# Substitutions in an antibody Fv against a Kineococcus anti-anti-sigma factor

The surface our antibody covers runs from the target's N-terminal tail, across neighbouring loops, and onto a patch of helices, mixing exposed backbone with hydrophobic and charged side chains. The target is an anti-anti-sigma factor from Kineococcus, or possibly one domain of it.

Target sequence: MTSNDAFSGPPGSVDVRLTGDHVVVCLAGEVDAYLGPDLVRCVDQALAARLPVVVEAARVTFMDSTGLGFLARLASRSGERRITLDGAPDVVRHLVHRARLDGMIDFTPAP

Starting Fv: VH: QVQLVESGPGRVKPSQTLSLTCTVSGDSISSPGYSWNWIRQPAGKELEWIGRIGPGGRTNYNPSLKSRVTISVDRSKNEFSLTLNSVTAADTAVYFCGRGLGGYEFGYWGQGTLVTVSS VL: AIQMTQSPSTLSASVGDRVTITCRASQDIKNYLAWYQQKPGKAPKLLIYDADNLESGVPTRFSGSGSGTEFTLTISSLQPDDFASYYCQQLLDFGTFGRGTKVEIK

Binder residues are marked VH or VL and numbered sequentially along each chain, without an antibody numbering scheme. Every structure and outcome here is a computed prediction, and none comes from an experiment. Each trial modifies the current lead, initially the starting Fv, and is compared with it.

## Trial 1: VH G56K and G103D

We begin with VH G56K and G103D, which score far below the current lead. VH G56 in CDR-H2 grazes target P10 and E30, while VH G103 in CDR-H3 hydrogen-bonds to target M63, backbone to backbone. The variant has no reliable pose. Side chains may crowd these close approaches, but we cannot single out either substitution.

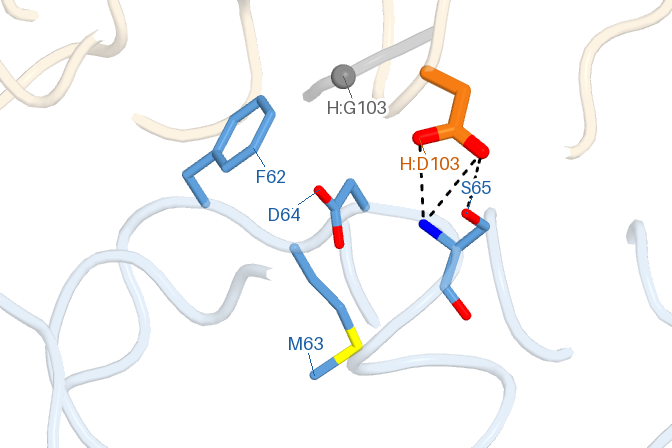
VH G103D near target F62, M63, D64 and S65, with the old side chain gray, the new one orange and target residues blue. These views use one predicted model apiece and draw its polar contacts as dashes; the description keeps to bonds found in a majority of the models.

## Trial 2: VH R52S and Y104F

VH R52S with Y104F scores far below the current lead. VH R52 in CDR-H2 rests against target F62. VH Y104 in CDR-H3 contacts target D64, S65 and L95, hydrogen-bonding to the backbone of the first two. Neither replacement holds a steady contact, and the pairing hides which is responsible.

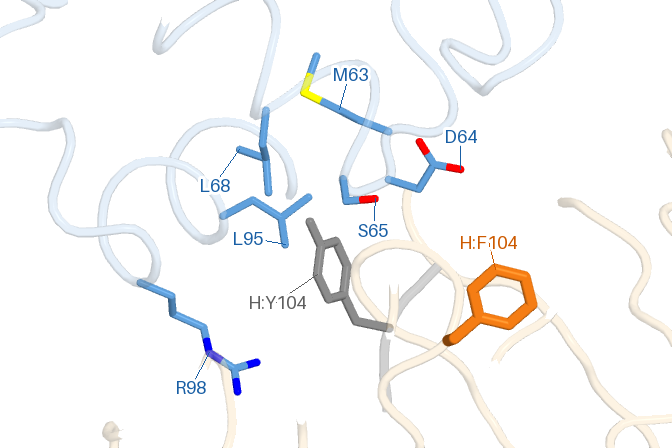
VH Y104F beside target M63, D64, S65, L68, L95 and R98.

## Trial 3: VH P55N and R58K

With VH P55N and R58K, both in CDR-H2, the design scores far below the current lead. VH P55 leans on target T61, and VH R58 lies against target P11 and E30 while forming a salt bridge with D32. No convincing pose emerges afterwards. Lysine keeps the charge, so altered shape or the loss of proline's rigidity may matter.

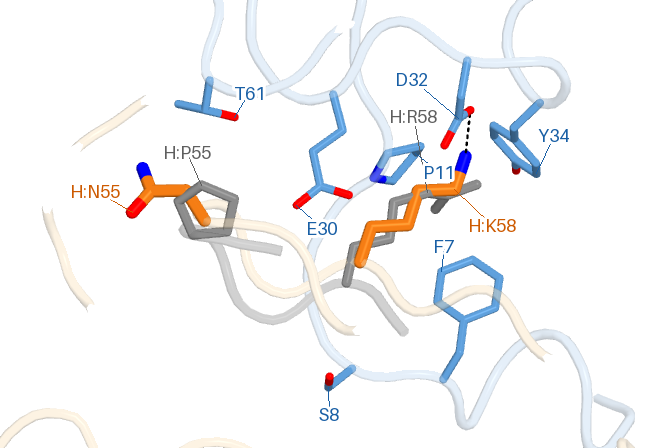
VH R58K and P55N near target F7, S8, P11, E30, D32, Y34 and T61.

## Trial 4: VH Y104E

On its own, VH Y104E scores below the current lead. Glutamate keeps none of tyrosine's contacts, and the neighbouring VH G103 loses its bond to target M63. An acid probably suits neither hydrophobic target L95 nor acidic D64.

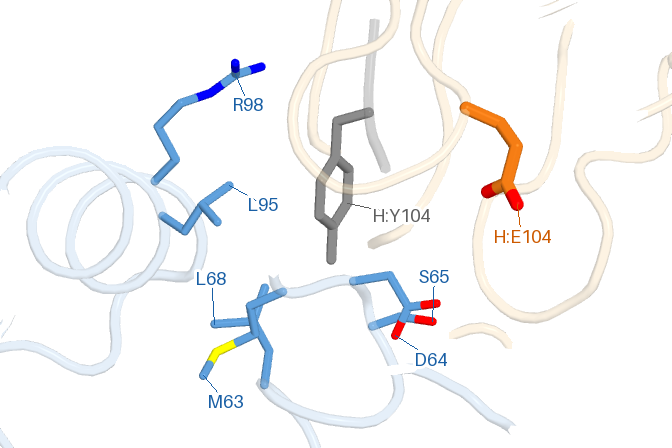
VH Y104E with target M63, D64, S65, L68, L95 and R98.

## Trial 5: VH G33L

VH G33L scores far below the current lead. This CDR-H1 glycine makes a backbone hydrogen bond with the backbone of target T61; with leucine, the Fv cannot be placed with confidence. The close fit likely leaves no room for such bulk.

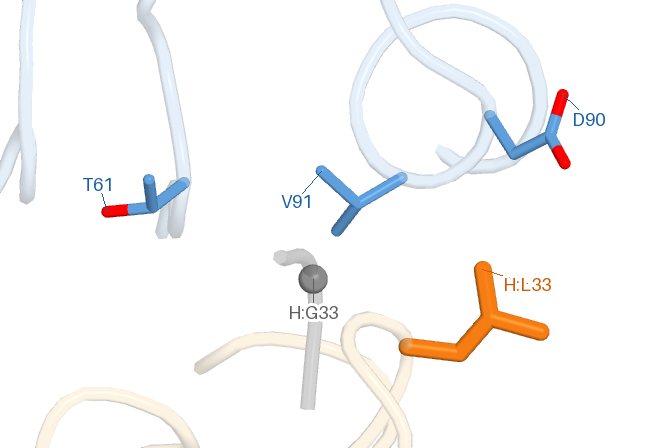
VH G33L near target T61, D90 and V91.

## Trial 6: VH G56L and VL D93G

Together, VH G56L and VL D93G score below the current lead. Where glycine only skims the target, VH L56 touches target T61 and makes a backbone hydrogen bond to E30. VL position 93, in CDR-L3, has no lasting contact either way. The contacts do not explain the drop.

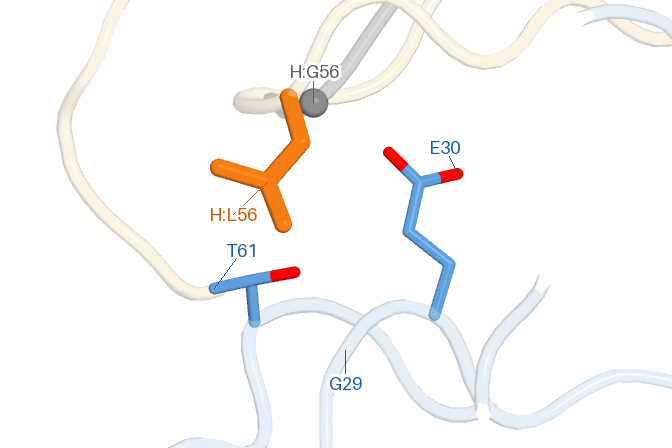
VH G56L beside target G29, E30 and T61.

## Trial 7: VH L101V and Y104P

The CDR-H3 pair VH L101V and Y104P scores far below the current lead. VH L101 sits against target V91 and H94, and VH Y104 reaches target L95. The variant finds no dependable pose. Valine shortens the reach, while proline removes the aromatic ring and constrains the loop; either could contribute.

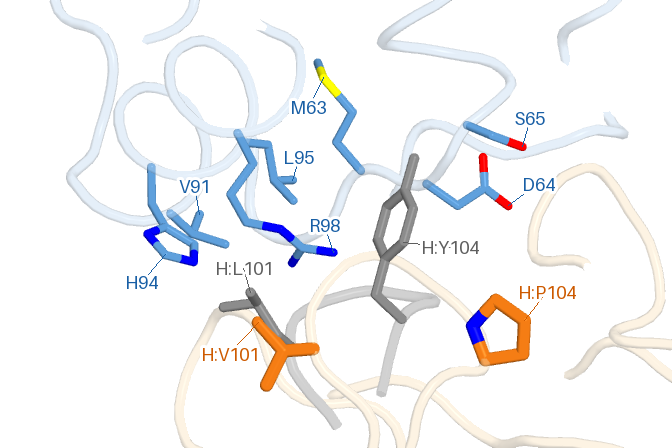
VH Y104P and L101V near target M63, D64, S65, V91, H94, L95 and R98.

## Trial 8: VH R58H and G102H

VH R58H with G102H scores above the current lead. VH H58 trades the salt bridge to target D32 for a hydrogen bond, keeps P11 and E30, and adds contact with target Y34 and a backbone hydrogen bond to E30.

In CDR-H3, VH G102 only brushes target F62 and M63. Histidine there nestles against target F62, V91 and L95 and hydrogen-bonds to the backbone of M63 and V91, plausibly filling a gap that is both greasy and polar. Elsewhere, VH R52 gains a salt bridge with target D64, and VH L101 loses target H94. The substitutions share the credit, and both are carried forward.

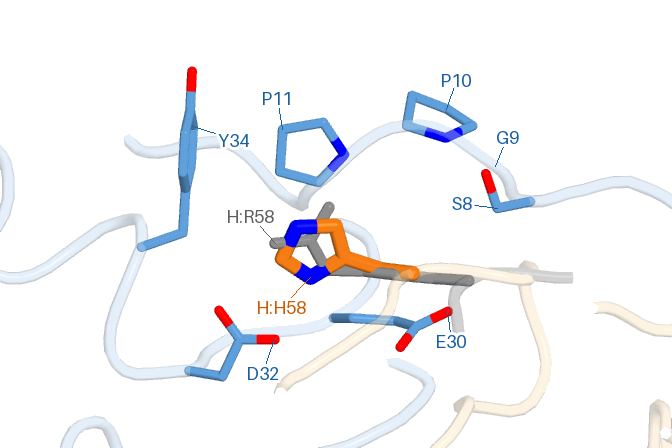
VH R58H among target S8, G9, P10, P11, E30, D32 and Y34.

## Trial 9: VH Y104F

Now made alone, VH Y104F scores above the current lead and is kept. Phenylalanine gives up tyrosine's hydrogen bonds but retains its packing against target D64, S65, L68 and L95. The ring seems to be what counts here. Trial 2's drop may therefore reflect VH R52S, although the surrounding design has also changed.

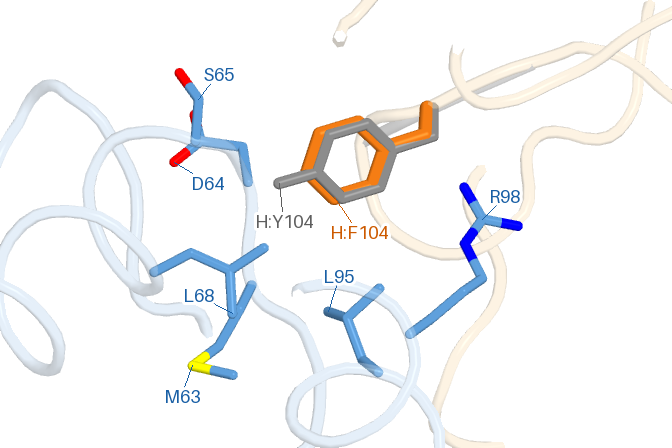
VH Y104F alongside target M63, D64, S65, L68, L95 and R98.

## Trial 10: VH I53V

VH I53V scores about level with the current lead. Neither residue at this CDR-H2 position engages the target steadily, which may be why trimming a carbon matters little. Isoleucine stays.

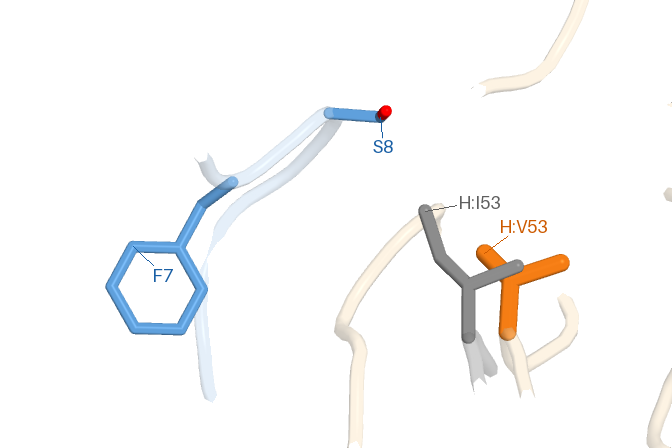
VH I53V near target F7 and S8.

## Trial 11: VH G57A and L101F

Combining VH G57A and L101F gives a design that scores above the current lead. In CDR-H2, VH A57 preserves glycine's backbone hydrogen bond to target E30 and adds one to the backbone of G9. VH L101 by now only grazes target R98, whereas phenylalanine spreads across V91, H94, L95 and R98, as a broad ring can on a helix face. VH Y34 also meets target V91, and framework VH T70 meets target F7. We keep both substitutions, unable to separate their effects.

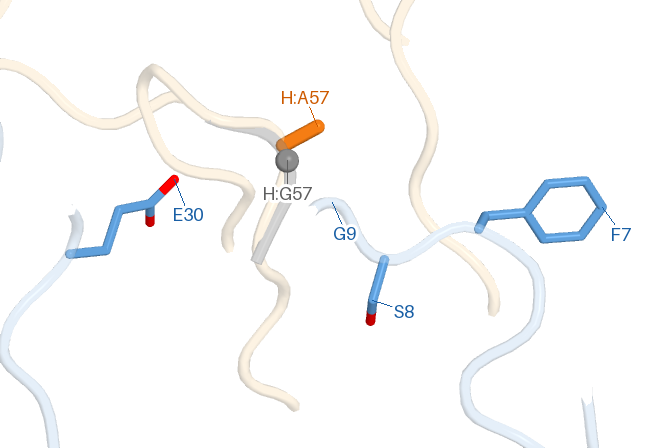
VH G57A beside target F7, S8, G9 and E30.

## Trial 12: VH S35F and VL L91G

VH S35F plus VL L91G scores far below the current lead. VH S35 in CDR-H1 abuts target F62, and VL L91 in CDR-L3 lightly touches target S65. The variant's placement is uncertain. The new ring may crowd F62, or glycine may loosen CDR-L3.

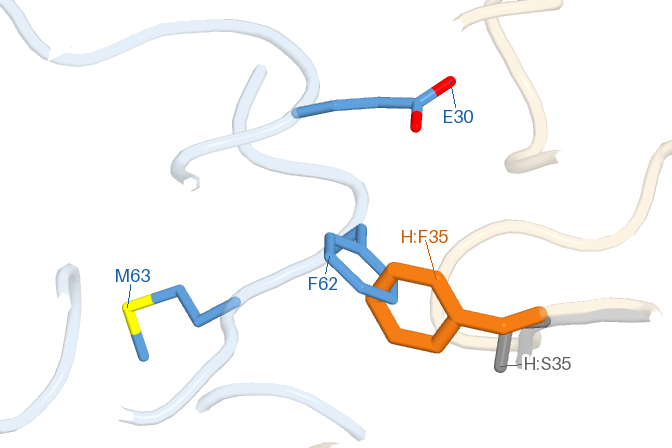
VH S35F, with the variant laid onto the earlier design's pose, near target E30, F62 and M63.

## Trial 13: VH Y34R and F104Q

With VH Y34R and F104Q, the Fv scores far below the current lead. VH Y34 in CDR-H1 covers target V91, while VH F104 lies against target D64, S65, L68 and L95. No trustworthy pose remains. Both substitutions put polar chains where rings meet hydrophobic surface, a likely mismatch.

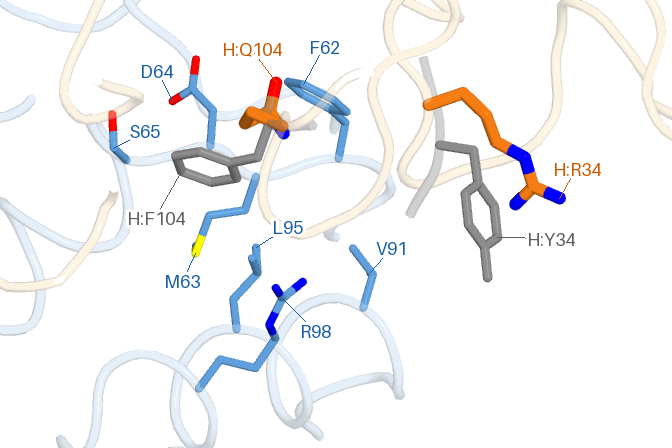
VH F104Q and Y34R near target F62, M63, D64, S65, V91, L95 and R98.

## Trial 14: VH T59S

VH T59S scores much the same as the current lead. Serine drops this CDR-H2 threonine's hydrogen bond to target S8, and other contacts with target F7 and G9 also fade, while VH H102 gains target V91. These tail contacts appear to contribute little. Threonine remains.

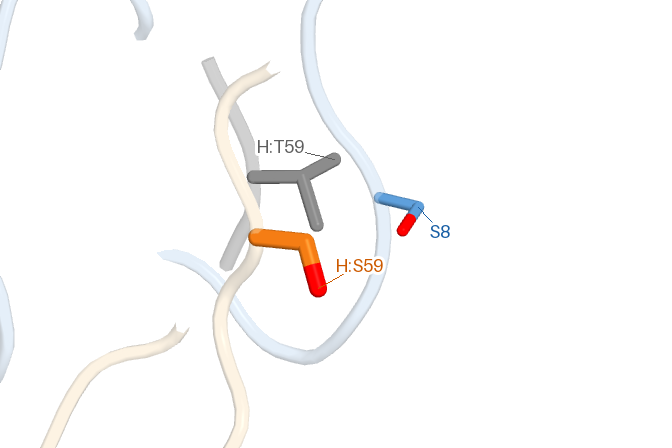
VH T59S beside target S8.

## Trial 15: VH G54A and T59Y

The CDR-H2 pair VH G54A and T59Y scores far below the current lead. VH A54 presses against target E30 and F62, where glycine just skims E30. VH Y59 exchanges the bond to target S8 for bonds to target N4 and Y34. But the pose shifts, breaking the salt bridge from VH R52 to target D64 and the bond from VH A57 to target G9. Added bulk may buy new contacts at the expense of the overall fit.

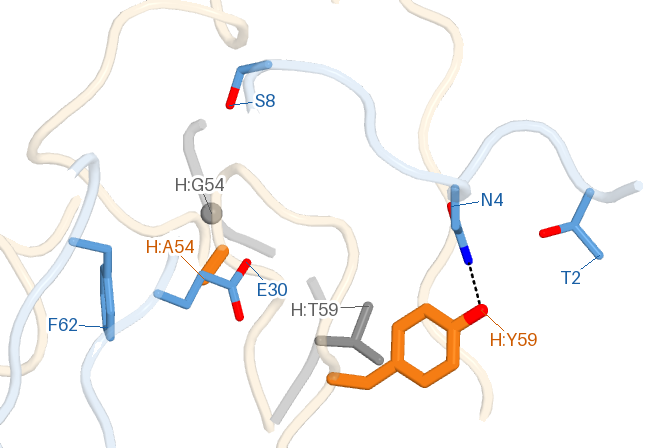
VH T59Y and G54A near target T2, N4, S8, E30 and F62.

## Trial 16: VL L91F and L92M

VL L91F with L92M scores roughly even with the current lead and is not kept. In CDR-L3, VL position 91 still only brushes target S65, and position 92 still bonds to it through its own backbone. Such a bond needs no particular side chain, which may explain the tolerance.

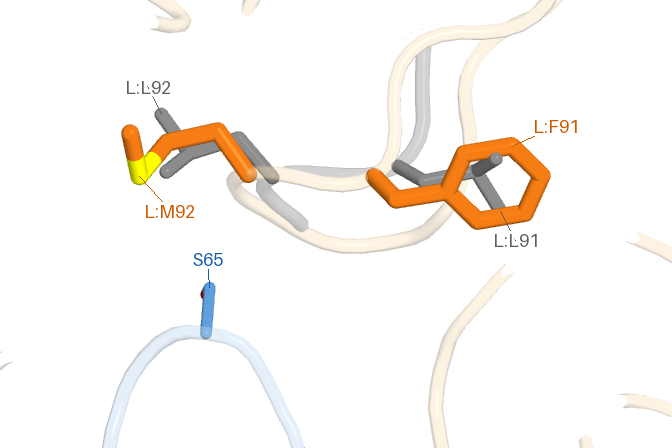
VL L92M and L91F beside target S65.

## Trial 17: VH H102Y

VH H102Y scores far below the current lead. Histidine contacts target F62, V92 and L95 and hydrogen-bonds to the backbone of M63 and V91. Tyrosine lies against V91, H94 and L95 instead, losing those bonds along with F62 and V92. The larger ring probably cannot occupy the same niche, and it lacks histidine's nitrogens.

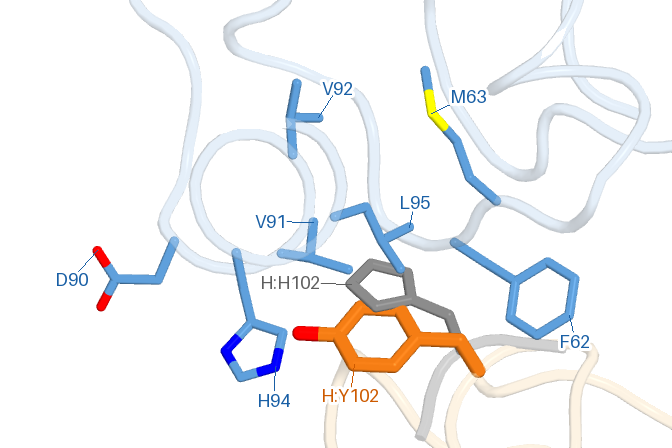
VH H102Y among target F62, M63, D90, V91, V92, H94 and L95.

## What this target wants from a binder

The best design comes from trial 11 and carries VH G57A, R58H, L101F, G102H and Y104F. It scores far above the starting Fv, with a confidently predicted interface.

Final sequence: VH: QVQLVESGPGRVKPSQTLSLTCTVSGDSISSPGYSWNWIRQPAGKELEWIGRIGPGAHTNYNPSLKSRVTISVDRSKNEFSLTLNSVTAADTAVYFCGRGFHGFEFGYWGQGTLVTVSS VL: AIQMTQSPSTLSASVGDRVTITCRASQDIKNYLAWYQQKPGKAPKLLIYDADNLESGVPTRFSGSGSGTEFTLTISSLQPDDFASYYCQQLLDFGTFGRGTKVEIK

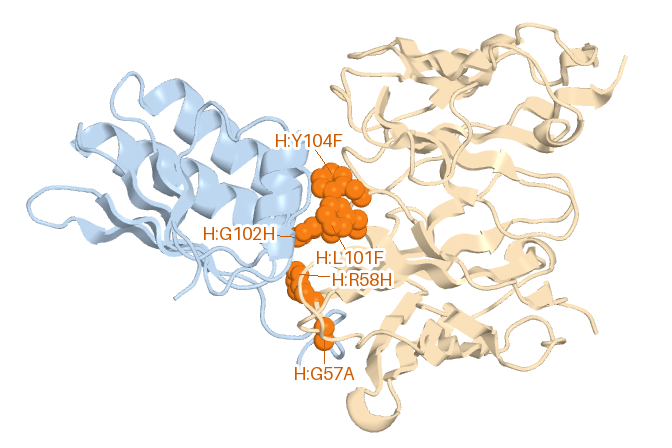
The whole final complex, with the target pale blue, the binder pale orange and side chains that differ from the start as orange spheres.

The predictions favor an interface centred on CDR-H3. They point to phenylalanine at VH 104 against target L68 and L95, and to histidine at VH 102, which combines packing with hydrogen bonds to the target's backbone. Phenylalanine at VH 101, over target V91 to R98, and histidine and alanine at VH 58 and 57, around target E30, also belong to the favored design, though each arrives with a partner substitution.

Around that core, the models favor keeping glycine at VH 33 and 103, where backbone meets target T61 and M63. The final interface also retains VH R52 at target F62 and D64, and salt bridges from VH E105 and VL D50 to target R98. VH 53 and 59 and VL 91 and 92 tolerate the modest changes described here.

The predictions argue against leucine at VH 33, tyrosine at VH 102 and an acid at VH 104. Less certainly, since the evidence comes from pairs, they discourage extra bulk at VH 35, 54, 56 and 103, and polar replacements for the rings covering the target's hydrophobic patch.